# Fitting a minibinder to a bacterial YdhG-like protein

How do you grip a surface that mixes aromatic rings, lysines and exposed backbone? Covering the rings is usually favorable, but every polar group that loses its water needs a new partner. That is the problem posed by our target, a bacterial YdhG-like domain-containing protein.

Here is the target: MSAETSKPTTVDEYIALFDDERHRAFLTRLRELSRAAAPQAEESLKWGGPAYAFGSILFVFAGYKRHANFVFTPSTKEAFADRLQDFDTGKGSIKLPYDDEIPTELLTEMIAHRIREFEVDGVKWM

And here is our starting binder, a helical chain of 80 residues: SLKEEKEKILDELVEKFRPELSEEQLKVMIKVYRKTMKKTKDPIELATRVRWAVEDAKGYSPEVMEFILEERVGGLDDND

Computed backbone of the complex, before any changes:
């Protein structure tokens, strides 16, 4: 991804910035997963990448050179700590190498948890 | 040198965002940039990620902005 490129305005445009077809396919699968798990969420670009929101941001993802990051609130990430033992994680992020299989069931469950914590418990993004 | 190029780009980012950020937010941007510049050899991509993330993150407290930048910019790691 190059600084010479115009800032994308849609997730489609964001994904198109990646030169490697396998990386674009991986990111497209994350987009499809996100839309399937959060069908009522507004999809946009926030914080420099794809974002899903009910007015407030629920979760985001982004692509890098060799991996994507999928990012939840720290509370949602910690709720799944036992199932994240084999992943490289940050405070709310899960690193997803492009060479690995996407953990679709895990991410779908985490999205559902994040939606519940937002709607039921009023947990904001930090 | 690459280090000098990264510092020149940081100076440009600081000038761009100084009128838009509080002093604490600006310190956060600099902190995350400098931490991340140690992990990447692509100063253009680093600058791009910072610009894109800061445009949206400046509406948050310095603490939330730091989280956002660490998760979005700090994901650059040439040592993956």
């Amino acid at each position: 991804m190059s600084a010479e490129t115009s800032k994308p305005t849609t997730v489609d445009e964001y994904i198109a910035l990646f030169d490697d077809e396998r990386h674009r396919a991986f990111l497209t699968r994350l987009r499809e997963l996100s839309r399937a798990a959060a069908p009522q969420a507004e999809e946009s670009l926030k914080w420099g990448g794809p974002a899903y929101a009910f007015g407030s941001i629920l979760f985001v993802f982004a692509g890098y050179k060799r991996h994507a990051n999928f990012v939840f609130t720290p509370s949602t990430k910690e709720a799944f700590a036992d199932r994240l033992q084999d992943f490289d994680t940050g405070k709310g992020s899960i690193k997803l190498p492009y060479d690995d299989e996407i953990p679709t069931e895990l991410l779908t469950e985490m999205i559902a948890h994040r939606i519940r914590e937002f709607e039921v418990d009023g947990v904001k993004w930090m | 040198s690459l280090k000098e190029e990264k510092e020149k780009i940081l100076d440009e980012l600081v000038e761009k965002f100084r009128p838009e950020l509080s002093e604490e937010q600006l310190k956060v941007m600099i902190k995350v940039y400098r931490k991340t510049m140690k992990k990447t050899k692509d100063p253009i991509e680093l600058a791009t990620r910072v610009r894109w993330a800061v445009e949206d993150a400046k509406g948050y407290s310095p603490e939330v902005m730091e989280f956002i930048l660490e998760e979005r910019v700090g994901g650059l790691d040439d040592n993956d």

All structures and binding outcomes here are computational estimates, and none has been measured. Each step makes replacements in the binder, and we compare the result with the parent sequence, meaning the best design so far.

## Helix 3 and the binder's tail

We begin with lysine in place of Asp56, which lies against the target's Trp47 and hydrogen-bonds to its backbone. With this replacement, affinity will probably fall sharply. No reliable binding arrangement emerges. Plausibly, lysine cannot accept that hydrogen bond and is repelled by nearby target lysines.

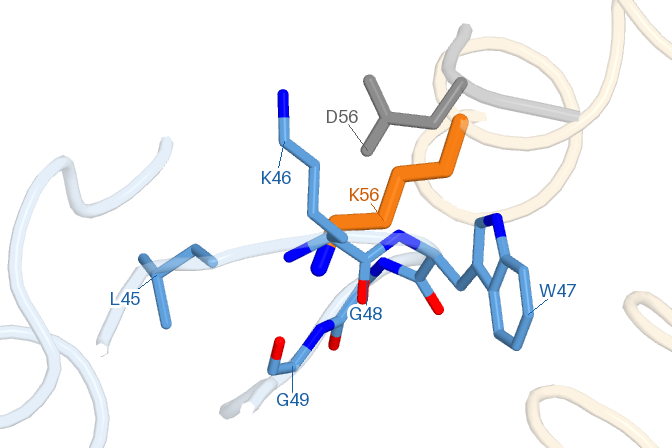
Lysine in place of Asp56, overlaid on the parent pose, with the old side chain gray, the new one orange and target residues Leu45 to Gly49 blue. Only one of the repeated predictions is pictured each time, with dashes for its possible hydrogen bonds; some don't hold up in repeat predictions, and the text doesn't count them.

Next comes histidine in place of Gly75, a tail residue whose backbone bonds to the target's His67. This binder is predicted to underperform the parent sequence. The histidine hydrogen-bonds to the target's Asn69 and Ser93, but the loop may need glycine's flexibility more than those bonds.

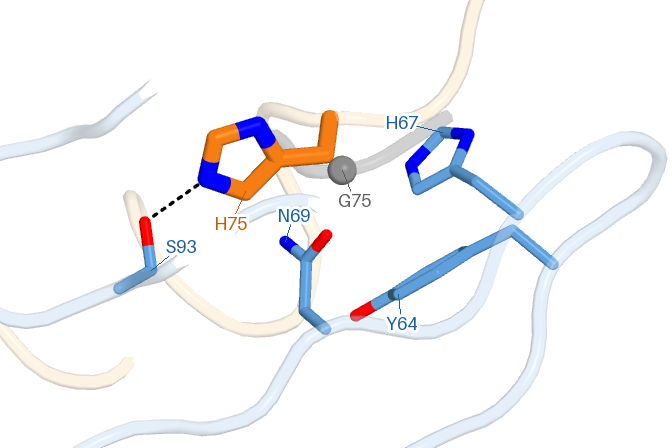
Histidine in place of Gly75, near target His67, Asn69 and Ser93.

Now take lysine in place of Arg51, which only grazes the target's Ala3. Predicted binding is preserved. Lysine brushes the target's Met1 instead, and keeping the charge at so peripheral a position probably disturbs little.

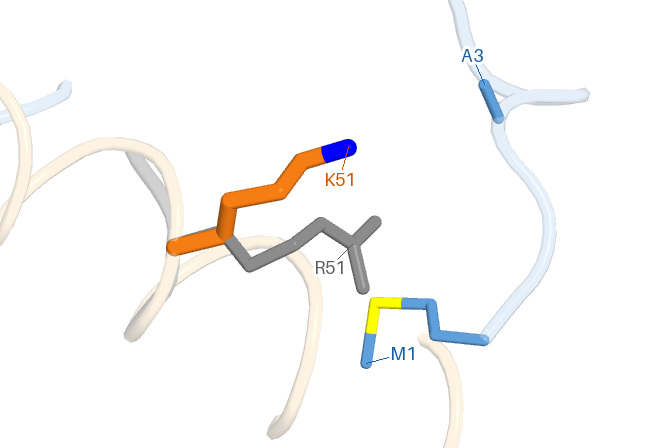
Lysine in place of Arg51, near target Met1 and Ala3.

## Facing the target's N-terminal stretch

This step pairs leucine in place of Arg49 with glutamine in place of Trp52. On the target, the arginine touches Met1 and Tyr64 and bonds to Gly63's backbone, while the tryptophan nestles against Met1, Lys7, Pro8 and Leu17. The variant is expected to lose a great deal of affinity. Neither new residue holds a steady contact, and the binder shifts, though we cannot divide the blame.

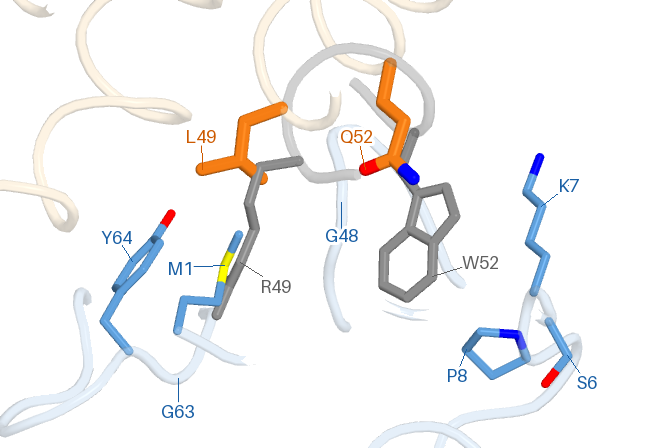
Leucine and glutamine in place of Arg49 and Trp52, near target Met1, Pro8 and Tyr64.

What about leucine in place of Trp52, alone, against the same patch? After this replacement, computed affinity is far lower, with no dependable pose. Leucine is hydrophobic too, so the patch seems to require the indole's breadth and shape.

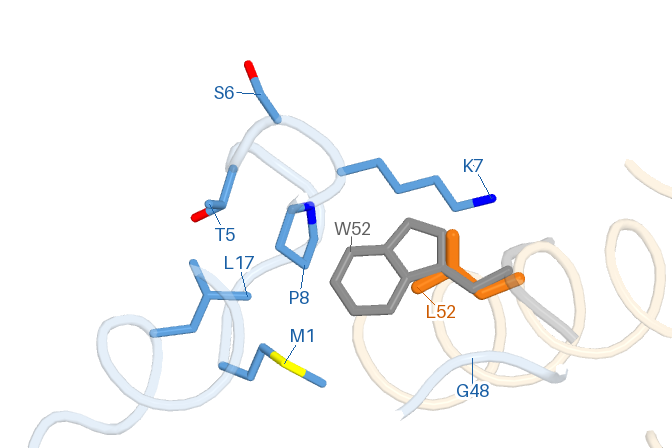
Leucine in place of Trp52, overlaid on the parent pose near target Lys7, Pro8 and Leu17.

Consider aspartate in place of Glu55, which forms a salt bridge with the target's Lys7. In that event, affinity will probably stay put. The shorter acid still makes the bridge, which likely explains the tolerance.

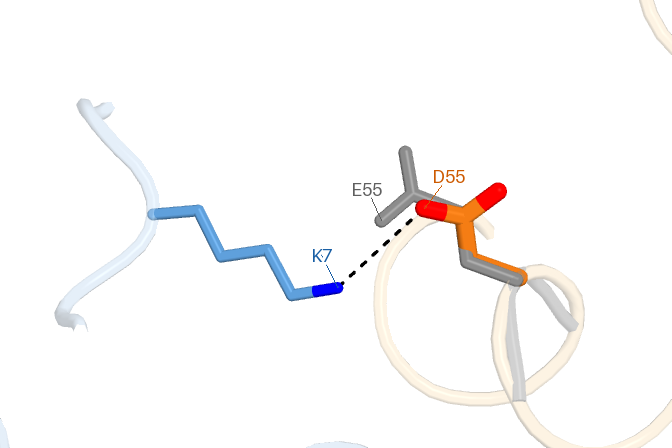
Aspartate in place of Glu55, beside target Lys7.

Leucine in place of Trp52 returns, now with valine in place of Ile68, a helix 4 residue resting on the target's Trp47. This binder is predicted to fall far short of the parent sequence and has no credible pose. The leucine alone did as much, so we learn little about valine.

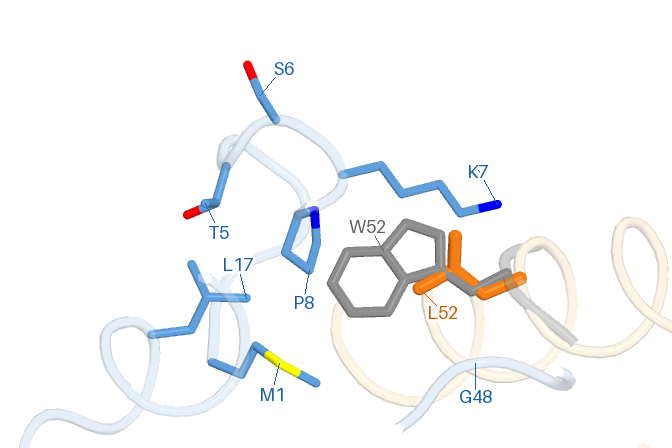
Leucine in place of Trp52 in the paired variant, overlaid on the parent pose near target Pro8 and Leu17.

## Along helix 3 and out to the C-terminus

Next we have glutamate in place of Asp56, the partner of the target's Trp47, and tryptophan in place of Asp80, which contacts the target's Arg66 and His67 and pairs with its Lys95. Modelled binding is impaired. Glu56 keeps the backbone bond and gains a salt bridge to the target's Lys7, while Trp80 trades its salt bridge for packing around the target's His67, Lys95 and Pro97. Helix 4 also loses hydrogen bonds to the target's backbone, so either replacement may disturb the overall fit.

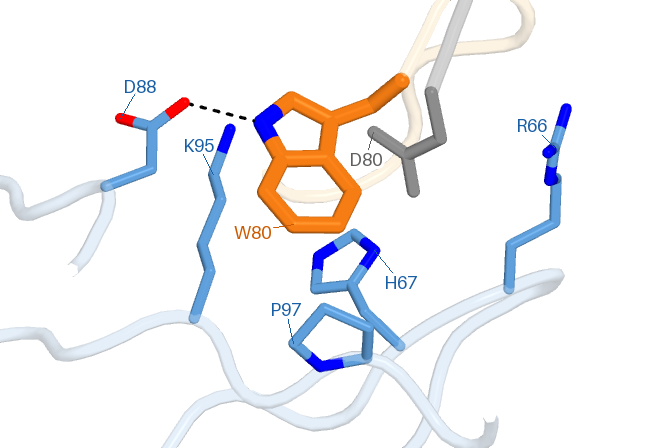
Tryptophan in place of Asp80, near target His67, Asp88, Lys95 and Pro97.

Then comes valine in place of Ile44, which leans on the target's Ala3. The variant keeps its predicted affinity. Valine makes the same contact, so the extra carbon appears dispensable.

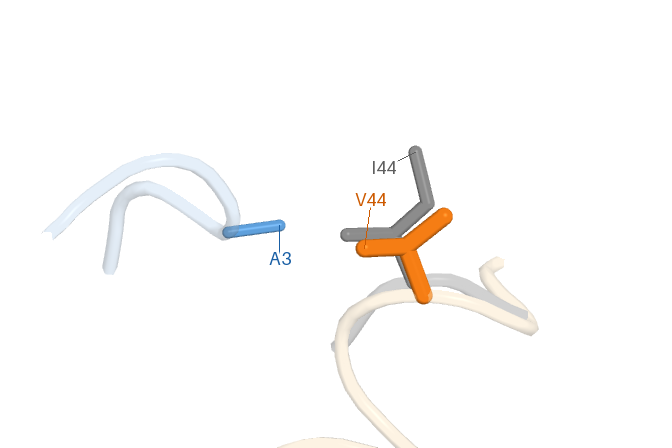
Valine in place of Ile44, beside target Ala3.

Now combine alanine in place of the peripheral Arg51 with lysine in place of Leu76, which covers the target's Tyr64. Afterward, expected affinity is far lower, and the binder cannot be placed with confidence. A charge may suit that aromatic surface poorly, although the alanine could contribute.

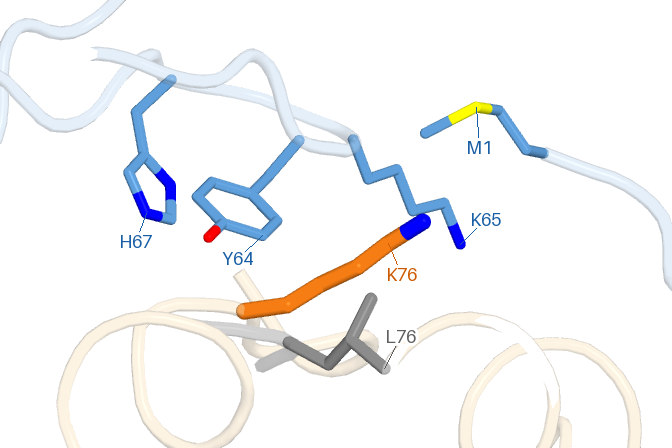
Lysine in place of Leu76, near target Tyr64, Lys65 and His67.

Try phenylalanine in place of that same Leu76, with lysine in place of Glu45, which skims the target's Met1. With this pair, affinity will probably drop steeply. Phe76 scarcely reaches the target's Tyr64, and Lys45 has no lasting contact. Poorer packing or the reversed charge could be responsible.

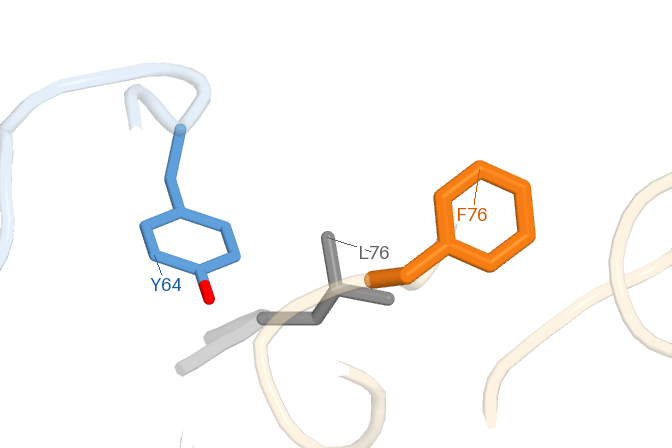
Phenylalanine in place of Leu76, beside target Tyr64.

## The contact helices and helix 1 behind them

We turn to glutamate in place of Lys16, on helix 1, with no steady target contact. This binder is predicted to outbind the parent sequence, and it becomes the new parent. Glu16 makes no steady contact either, so contacts do not explain the gain. A more negative binder might suit this lysine-rich site.

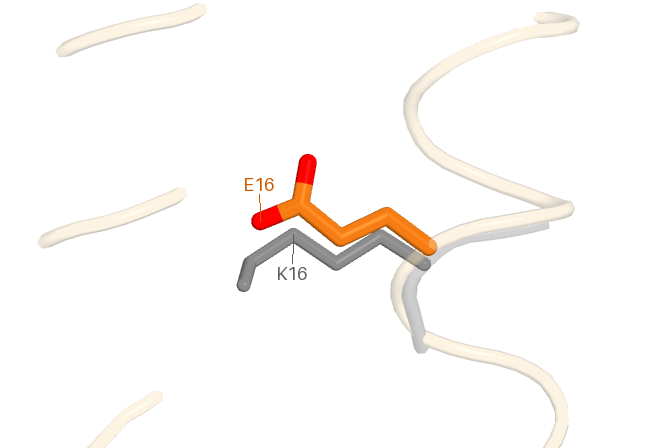
Glutamate in place of Lys16, with no target residue close enough to show.

On that background comes asparagine in place of Asp42, a loop residue without a target partner, plus aspartate in place of Glu71. The glutamate touches the target's Val71 and hydrogen-bonds to its Tyr64, Lys91, Gly92 and Ser93. Predicted binding is preserved. Asn42 grazes the target's Ala3, while Asp71 retains only the main-chain bond to the target's Tyr64 and adds a bond to its Asn69, perhaps in compensation.

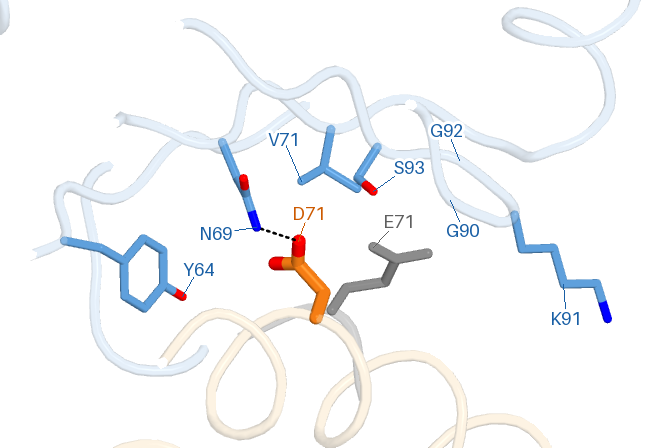
Aspartate in place of Glu71, near target Tyr64, Asn69 and Gly90 to Ser93.

Next, phenylalanine goes in place of both Ile44 and Asp56, which touch the target's Ala3 and its Lys46 and Trp47, respectively. The variant loses much of its computed affinity and finds no convincing pose. A ring at position 56 cannot supply aspartate's hydrogen bond, a plausible cause, though neither replacement is tested alone.

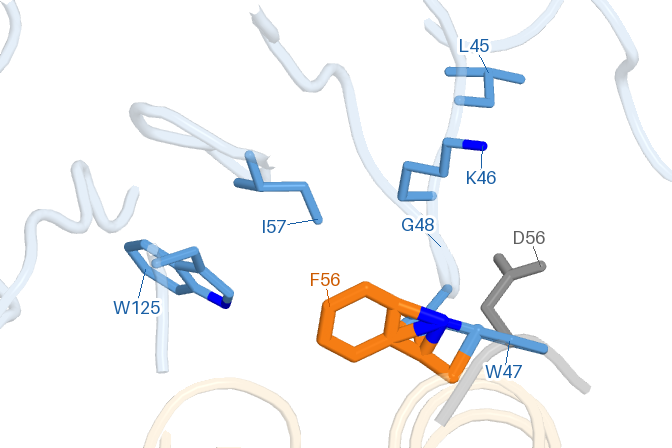
Phenylalanine in place of Asp56, overlaid on the parent pose near target Lys46 and Trp47.

How about tyrosine in place of Trp52, which in this parent meets the target's Thr5, Lys7, Pro8 and Leu17? After the replacement, predicted affinity is far lower. Tyrosine touches the target's Met1 and Lys7 but misses Pro8 and Leu17, suggesting that a single ring cannot span the patch.

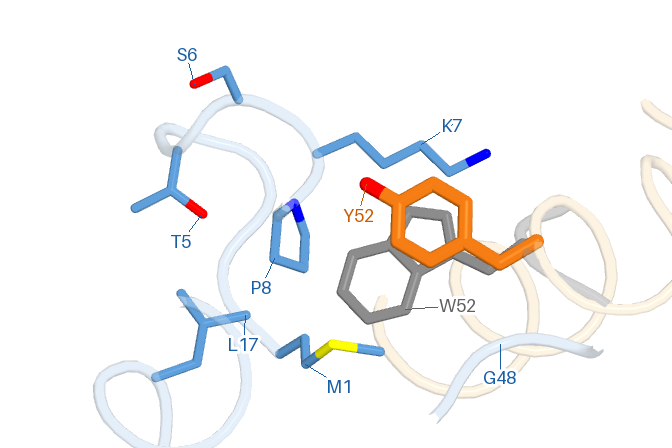
Tyrosine in place of Trp52, near target Met1, Lys7, Pro8 and Leu17.

On helix 4, take valine in place of Glu63, which just reaches the target's Met126. Here affinity will probably stay put. Valine's contact is equally faint, so this position seems to contribute little.

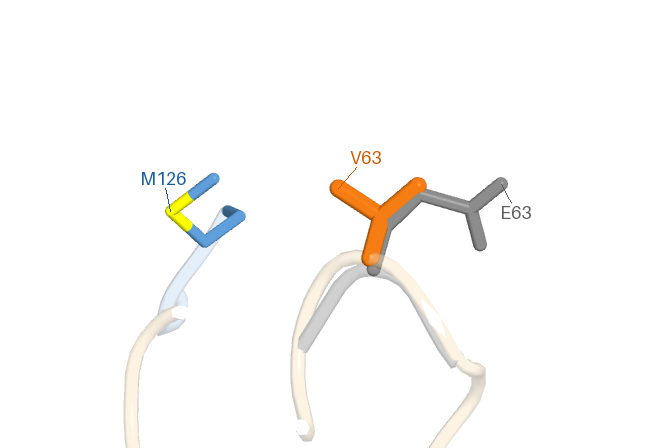
Valine in place of Glu63, beside target Met126.

Back on helix 1, we have lysine in place of Glu20, which lacks a regular target partner. This binder is expected to match the parent sequence, which stays as it is. Lysine finds no partner either, presumably being too far from the interface.

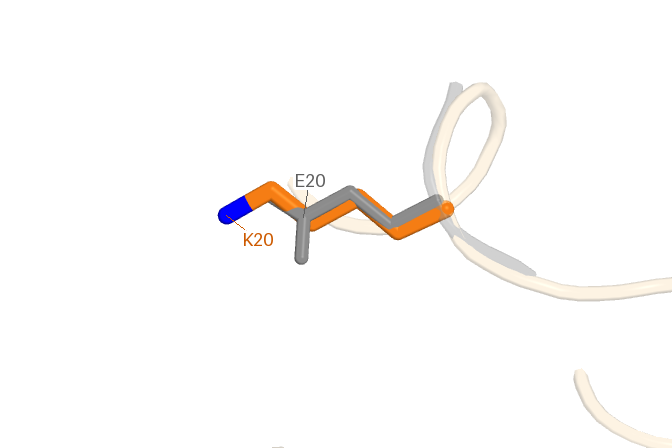
Lysine in place of Glu20, with no target residue within view.

## Around the target's Trp47 and Tyr64

Now pair leucine in place of the unengaged Asp42 with tyrosine in place of Arg49, which contacts the target's Gly63 and Tyr64. Modelled binding is severely impaired. Leu42 remains unengaged and Tyr49 keeps those contacts, but the binder's Arg72 loses bonds to the target's Lys46 and Gly49. The ring may alter how the binder sits, though the leucine cannot be excluded.

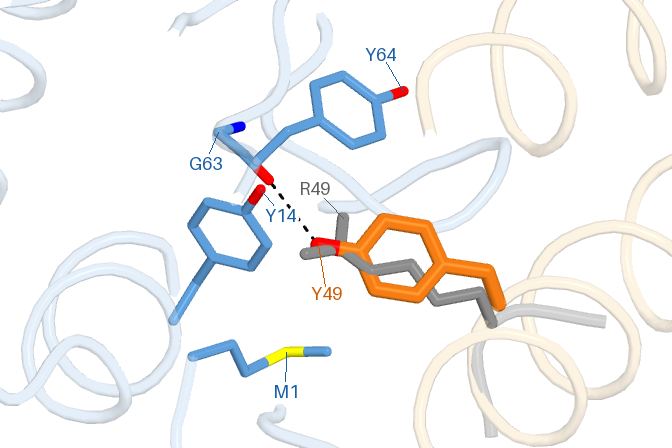
Tyrosine in place of Arg49, near target Met1, Tyr14, Gly63 and Tyr64.

Lysine in place of Glu20 then reappears, with methionine in place of Arg72. That arginine lies against the target's Trp47, Gly49 and Val60 and bonds to the target backbone at Lys46, Trp47, Gly49 and Phe61. The variant gains predicted affinity, and both replacements are kept. Lys20 still makes no steady contact and changed little alone, which points to Met72. Methionine gives up those hydrogen bonds but keeps the packing against the target's Trp47 and Val60 and a main-chain bond to its Tyr64. The binder's Ala53 now touches that tryptophan too. Perhaps burying arginine's charge costs more than its bonds repay.

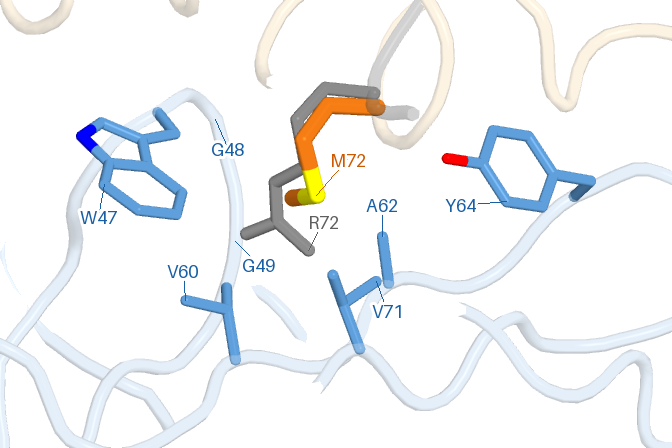
Methionine in place of Arg72, near target Trp47, Val60 and Tyr64.

## The whole interface

The best design carries Glu16, Lys20 and Met72, and is predicted to bind far better than our starting point: SLKEEKEKILDELVEEFRPKLSEEQLKVMIKVYRKTMKKTKDPIELATRVRWAVEDAKGYSPEVMEFILEEMVGGLDDND

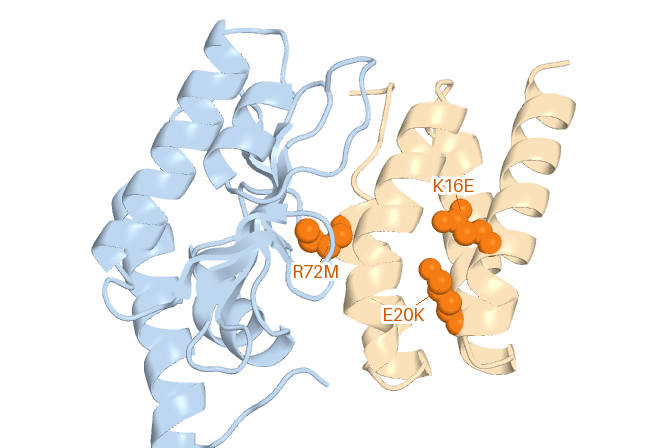
The final complex, with the target pale blue, the binder pale orange and the replaced side chains as orange spheres.

So what does this target want? The predictions favor tryptophan at binder position 52, spanning the target's Pro8 and Leu17, where neither leucine nor tyrosine substitutes. Around the target's Trp47, they favor a short acid at position 56 and a flexible, nonpolar methionine at 72. They also prefer glycine at 75 and, away from the interface, glutamate at 16.

On evidence from paired replacements only, they support keeping the binder's Arg49 and Leu76 against the target's Tyr64, and its Asp80 beside the target's Lys95. The binder's Phe67 packs broadly but is untested, while positions 44, 51, 55 and 71 tolerate conservative replacements. Above all, the predictions argue against shrinking the binder's Trp52, putting a positive charge at 56, or judging a side chain by its hydrogen bonds alone.